# Interface mutations in a minibinder against UPF0235 protein HPP66_09035

## The target surface

The binder covers a surface of UPF0235 protein HPP66_09035, from Planctomycetota, where a strand near the N-terminus lies beside a helical region near the C-terminus. The strand offers backbone hydrogen bonds, while leucines and valines form a nonpolar patch with glutamates, serines and asparagines nearby. All structures and effects described here are computed, not measured by experiment.

Target sequence: MSNLAVQEINGGVVFTAKIVPGSRQTCVCGLLDEMLKIKVSAPPEKGKANKSLLDFLAKQLGVKKNAVSIISGKTSAVKSVQVLGISVEHLSKKLNLNKQSSDQ

Starting sequence of the 92-residue minibinder: SEEELEEEERELRRLLRVARALKRRNRRLRRRYKRPPPIRIRVGGYPAILLPGSPGGFVVVKVKPGVKRLYPSVNEMERLVRRALRRLARRR

A model of the two together, with the target as the first chain:
């Protein structure tokens, strides 16, 4: 197990996500090396995988789709993700790392 | 550099003190409450918050200006910080 490093910015947060293929359902799978591990179900085409990831995170975190963006690593399995309009405490509540899945 | 390593060691030792203080406070509160309130402490001027939830709760710790770390539990926090200290010692 590990921790998640979260950078606070004006109006939001930034964290690193590690993207793992091969799941039927996109889900948060825990922490890995200070990163949020996310399994994705999207097709291998780069644009569709990123869109699916951002849509999933927006739903998971309860924010508008345009509040979530990839600010680095768009073509990499390791991505920096920015989420506007939330705090670190909001992020921790919505992730619920002890369950690996959230109640919506 | 040696200065960077010494700074990292100081921060890790501070985080270890925070984890131990949170563990003590969490044990005392759990004896009194089924659902204890959030715990706020300061060690070396930095706040730490234990957010109660399912057993163990989350720990949110301010590490430095603009950076917070999320740990699944105080036990995991202590374990991870101790491992980091051991790795740092091997590099010196």
């Amino acid at each position: 197990m590990s921790n998640l490093a979260v950078q606070e910015i004006n109006g939001g947060v930034v964290f690193t996500a590690k993207i793992v293929p091969g799941s039927r359902q996109t889900c948060v799978c825990g922490l890995l090396d200070e990163m949020l591990k996310i399994k994705v179900s999207a097709p291998p085409e780069k644009g569709k995988a990123n869109k699916s990831l951002l849509d999933f995170l927006a739903k998971q975190l309860g924010v508008k789709k345009n509040a979530v963006s990839i600010i680095s690593g768009k073509t990499s399995a390791v991505k920096s993700v920015q989420v506007l309009g939330i705090s670190v405490e909001h992020l921790s509540k919505k992730l619920n790392l002890n369950k690996q899945s959230s109640d919506q | 550099s040696e200065e960077e390593l010494e700074e990292e060691e100081r921060e890790l030792r501070r985080l270890l003190r925070v984890a131990r203080a949170l563990k003590r406070r969490n044990r005392r509160l759990r004896r009194r409450y089924k659902r204890p309130p959030p715990i706020r402490i300061r060690v070396g001027g930095y706040p730490a918050i234990l957010l109660p939830g399912s057993p163990g709760g989350f720990v949110v710790v301010k590490v430095k200006p603009g950076v917070k770390r999320l740990y699944p539990s105080v036990n995991e926090m202590e374990r991870l910080v101790r491992r980091a200290l051991r790795r740092l010692a091997r590099r010196r």

In the starting model, binder strand 4 and the loop before it pair with the target strand. Binder G66, K68 and L70 make backbone hydrogen bonds to target E8, V6 and L4, respectively. Every mutation is in the binder, and each mutant is compared with the parent sequence, meaning the best design up to that point.

## The nonpolar patch and its flanks

The L70→R mutant should, by prediction, bind the target less tightly than the parent sequence. Binder L70 rests against target L4, V6, V88 and S92, whereas the arginine mutant cannot be placed reliably. A charge is probably costly to bury among these largely nonpolar side chains.

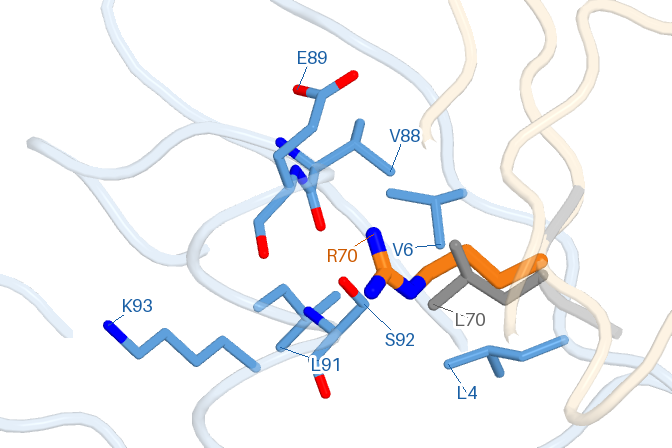
L70→R laid onto the parent pose, with the old side chain gray, the new one orange, and target residues including L4, V6, V88 and S92 blue. Each close-up shows one of several predicted models, with close polar atoms joined by dashes; the discussion ignores those that don't recur across predictions.

F58→E is likely to be detrimental to binding relative to the parent sequence. The phenylalanine, in a binder loop, lies against target N96 and L97, and with glutamate no dependable complex emerges. A carboxylate may be a poor neighbour for the target leucine.

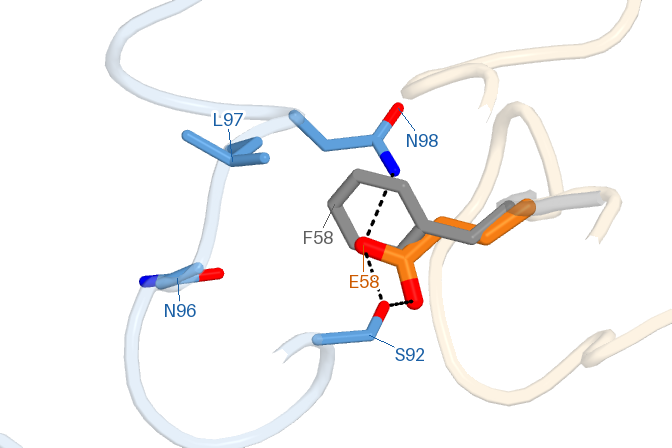
F58→E beside target S92, N96, L97 and N98.

L80→K seems to hurt predicted binding. From binder helix 2, L80 contacts target S2, but the lysine mutant has no well-defined position on the target. The site may prefer an uncharged aliphatic side chain, either for this contact or for the binder's own packing.

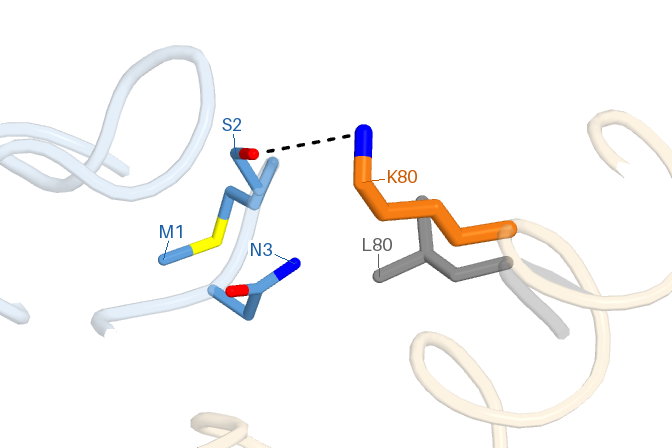
L80→K with target M1, S2 and N3.

The F58→A mutant is expected to bind more weakly than the parent sequence. Alanine removes the ring that meets target N96 and L97, and the docking becomes uncertain. Lost contact cannot be distinguished here from a change in the shape of the binder loop.

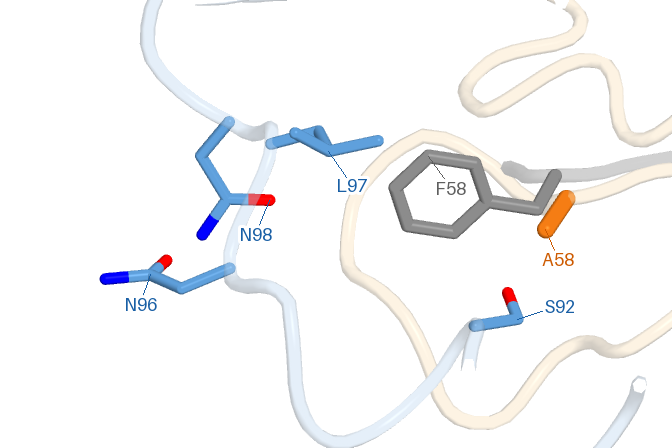
F58→A near target S92, N96, L97 and N98.

## The paired strand and helix 2

G66→R is likely to be unfavorable for binding. Binder G66 sits just before strand 4 and hydrogen-bonds to the backbone of target E8. Although arginine could in principle pair with that glutamate, the mutant yields no trustworthy arrangement. The loop may need a backbone conformation that glycine adopts more easily.

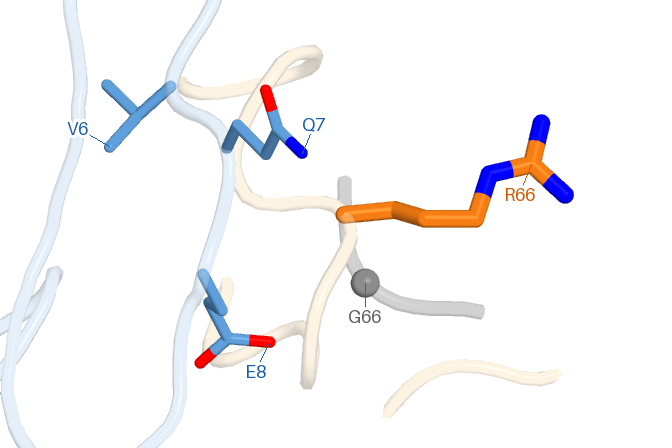
G66→R overlaid on the parent pose, with target V6, Q7 and E8.

L70→G appears to weaken modelled binding. Glycine retains the backbone groups that bond to target L4 but has no side chain to set against target L4, V6, V88 and S92, and the binder's placement is unresolved. This suggests that the strand pairing needs support from nonpolar packing, although glycine may also loosen the strand itself.

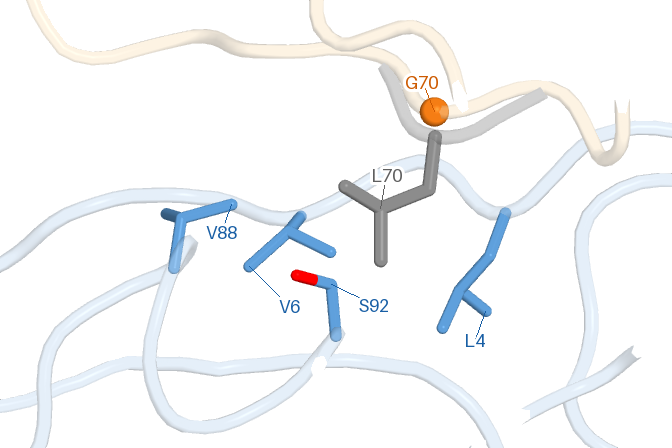
L70→G overlaid on the parent pose, with target L4, V6, V88 and S92.

The L80→I mutant is predicted to bind about as well as the parent sequence. Isoleucine contacts target S2 just as leucine does, consistent with a site that accepts either aliphatic shape more readily than lysine. With no clear gain, L80 is retained.

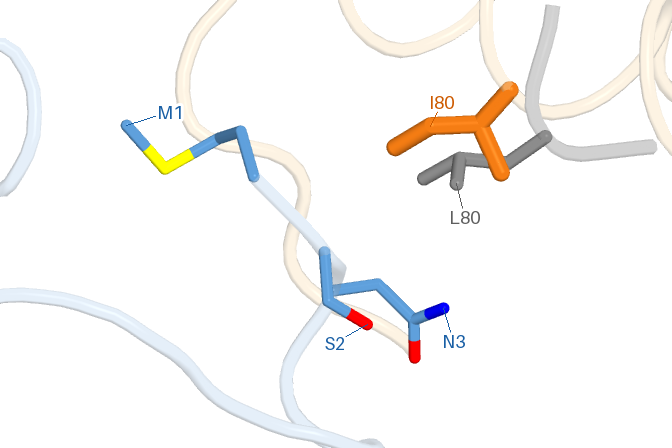
L80→I with target M1, S2 and N3.

R79→I is likely to be neutral for binding. Binder R79, in helix 2, only grazes target M1, and isoleucine makes no persistent contact with the target. The position apparently contributes little to the interface, and the mutation is not carried forward.

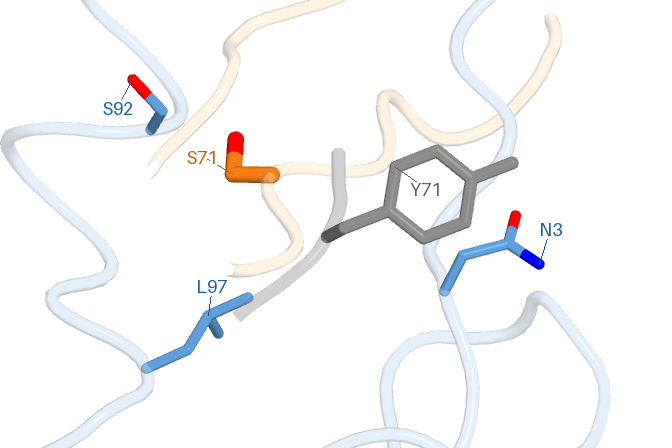
R79→I near target M1.

Y71→S seems, in the models, to impair binding. Binder Y71 on strand 4 leans against target N3, while the serine mutant lacks a convincing bound position. Serine offers much less packing surface and favors strands less than tyrosine does, and either difference could matter.

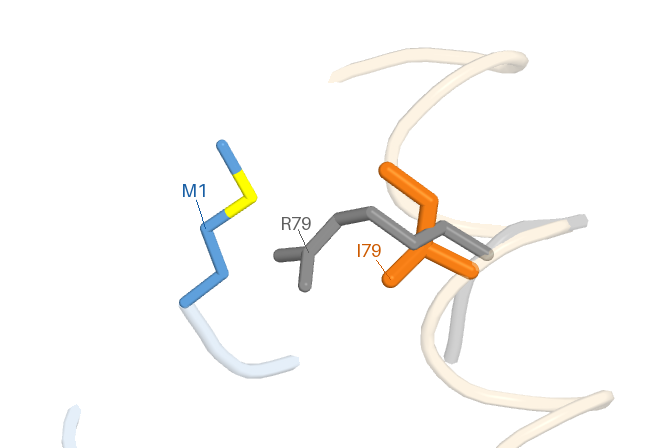
Y71→S superimposed on the parent pose, with target N3, S92 and L97.

The Y71→R mutant is expected to bind less tightly than the parent sequence. A long, charged side chain replaces the ring against target N3, and the complex is again poorly defined. Together with the serine result, this suggests that size alone does not substitute for the aromatic ring.

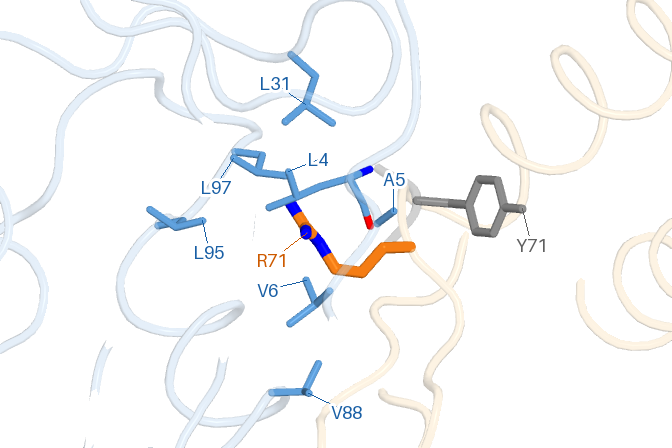
Y71→R superimposed on the parent pose, with target L4, A5, V6, L31, V88, L95 and L97.

L70→W is likely to be detrimental to binding. Tryptophan keeps the position hydrophobic, yet the leucine's fit against target L4, V6, V88 and S92 gives way to an uncertain placement. The indole is probably too bulky to fit while the strands stay paired.

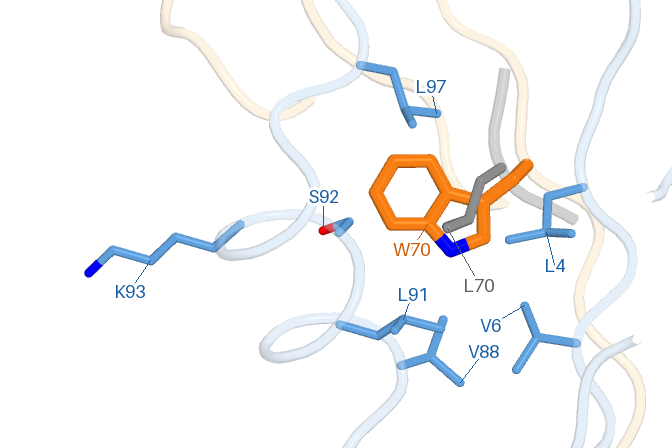
L70→W laid onto the parent pose, among target residues including L4, V6, V88, L91 and S92.

V67→R appears to hurt predicted binding. Binder V67, on strand 4, only brushes target V6, so its contacts do little to explain why the mutant cannot be docked with confidence. The β-branched valine may help keep the strand extended.

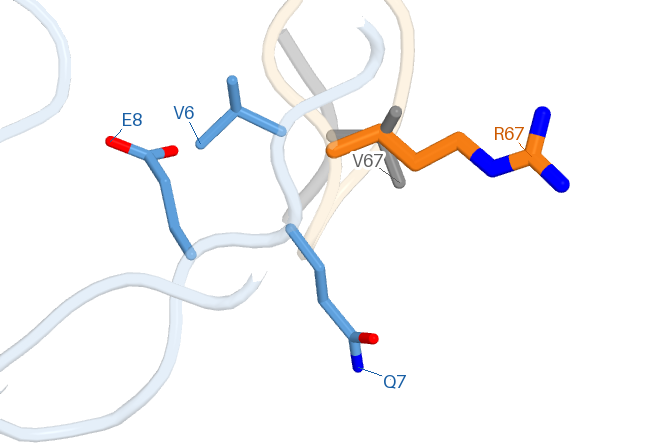
V67→R laid onto the parent pose, with target V6, Q7 and E8.

## Contacts along the target's helical region

The F58→H mutant should have lower predicted affinity than the parent sequence, which is still the starting design. Histidine puts a smaller, more polar ring where phenylalanine meets target N96 and L97, and no reliable binding mode results. A flat ring is apparently not in itself what this binder loop needs.

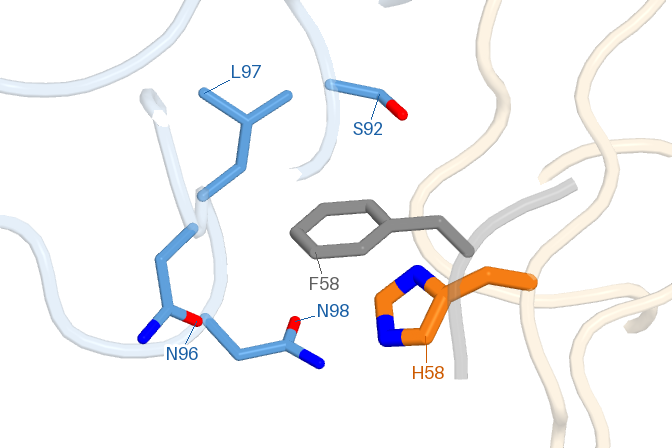
F58→H overlaid on the parent pose, with target S92, N96, L97 and N98.

V60→F is likely to be harmful to binding. Binder V60, on strand 3, makes light contact with target V88, E89 and S92. Phenylalanine leaves the binder's orientation in doubt, perhaps because there is too little room for a ring against the target helix.

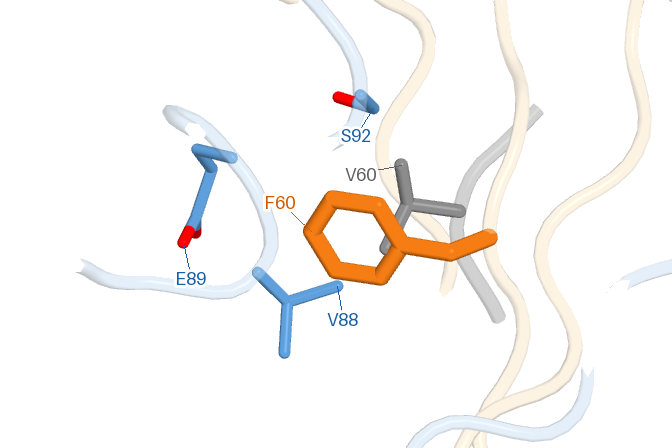
V60→F with target V88, E89 and S92.

F58→P seems to help predicted binding greatly, and this mutant becomes the parent sequence. Proline gives up the packing against target N96 and L97 and only skims target S92, while binder R69 gains packing against target N3. These modest changes do not account for so large an effect. Proline may restrain the loop in a favorable shape, which glutamate, alanine and histidine would not do.

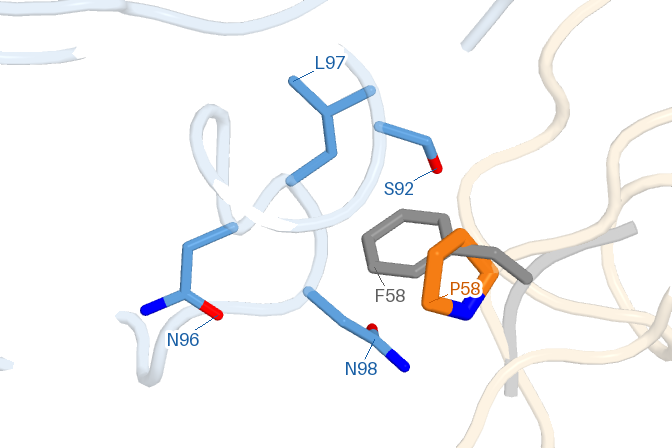
F58→P beside target S92, N96, L97 and N98.

## Side chains along strand 4

The R69→K mutant is predicted to bind more tightly than the parent sequence. In the P58 background, binder R69 lies against target N3 but lacks the salt bridge to target E34 seen in the starting design. Lysine keeps the packing and forms that bridge, plausibly because its shorter side chain places the charge better. K69 is carried forward with P58.

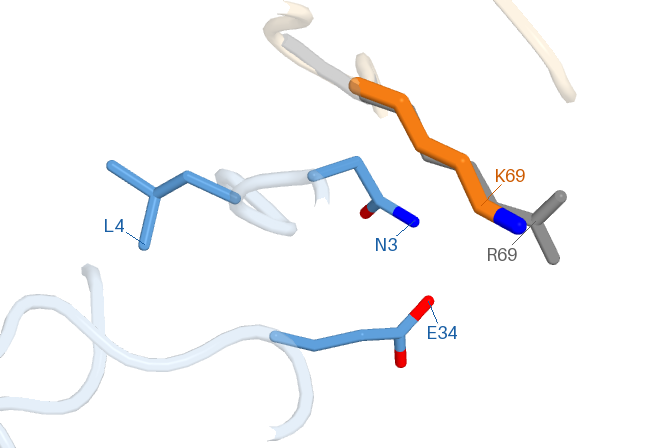
R69→K with target N3, L4 and E34.

L70→H is likely to be severely detrimental to binding. In the current parent sequence, L70 bonds to the backbone of target L4 and nestles against target L4, V6, V88, L91 and S92. The histidine mutant has no credible docked geometry. Its polar, planar ring probably matches this patch poorly, and leucine stays.

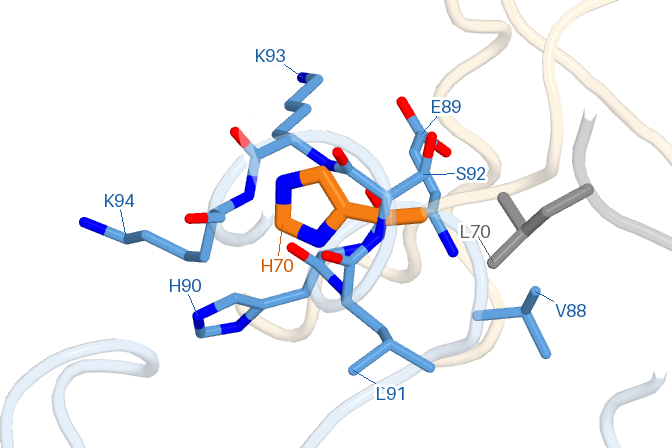
L70→H superimposed on the parent pose, with target residues V88 through K94.

K68→Y seems to help modelled binding and is kept. Tyrosine preserves the backbone hydrogen bond to target V6 and the packing against target E8 and V88, but forfeits lysine's salt bridge to E8. Elsewhere, binder S54 loses its hydrogen bond and packing with target N98, and binder L70 loses its packing against target V88. The contacts alone do not explain the gain, though the ring may cover target V88 better or stabilize the binder strand.

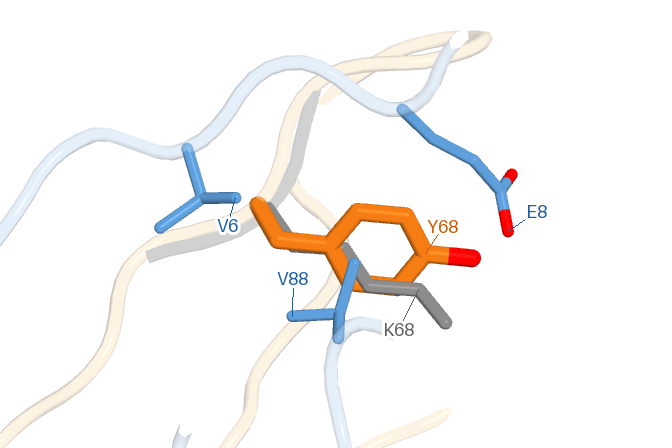
K68→Y with target V6, E8 and V88.

## The assembled interface

The best design of the series is F58→P/K68→Y/R69→K. It ranks far above the starting design, and its interface is predicted with confidence.

Final sequence: SEEELEEEERELRRLLRVARALKRRNRRLRRRYKRPPPIRIRVGGYPAILLPGSPGGPVVVKVKPGVYKLYPSVNEMERLVRRALRRLARRR

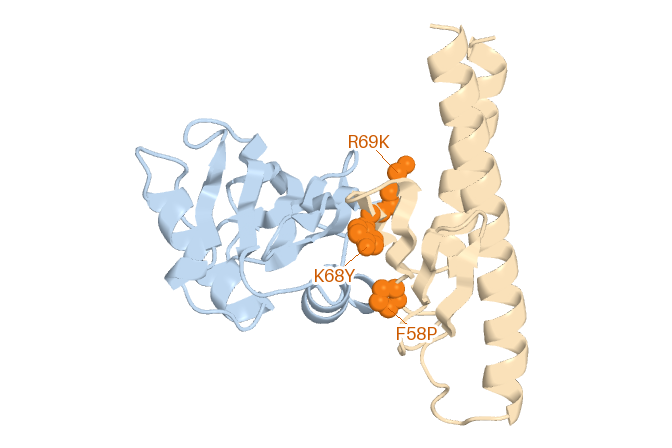
The whole final complex, with the target pale blue, the binder pale orange and the side chains of F58→P/K68→Y/R69→K as orange spheres.

The predictions favor a binder that pairs its backbone with target E8, V6 and L4 through positions 66, 68 and 70. Along this binder segment they prefer glycine at 66, valine at 67, tyrosine at 68 against target E8 and V88, lysine at 69 to reach target E34, and tyrosine at 71 against target N3. At 70 they favor leucine, seated on target L4, V6, L91 and S92, over charged, polar, larger or absent side chains.

Around the strand, the predictions favor proline at binder position 58, a compact side chain at 60, and leucine or isoleucine at 80 near the target's N-terminus, while 79 accepts arginine or isoleucine. The final model also has contacts that no mutant tests: binder R40 forms a salt bridge with target E89, binder L51 lies against target E89 and K93, and binder P72 meets target L31 and L97 while its backbone hydrogen-bonds to target N98.

The changes to avoid, by these predictions, are arginine at binder positions 66, 67, 70 or 71, serine at 71, lysine at 80, a bulky ring at 60 or 70, and glutamate, alanine or histidine at 58. Overall, the models favor an intact strand pairing around a well-fitted leucine, with positive charge placed where it can reach a target glutamate.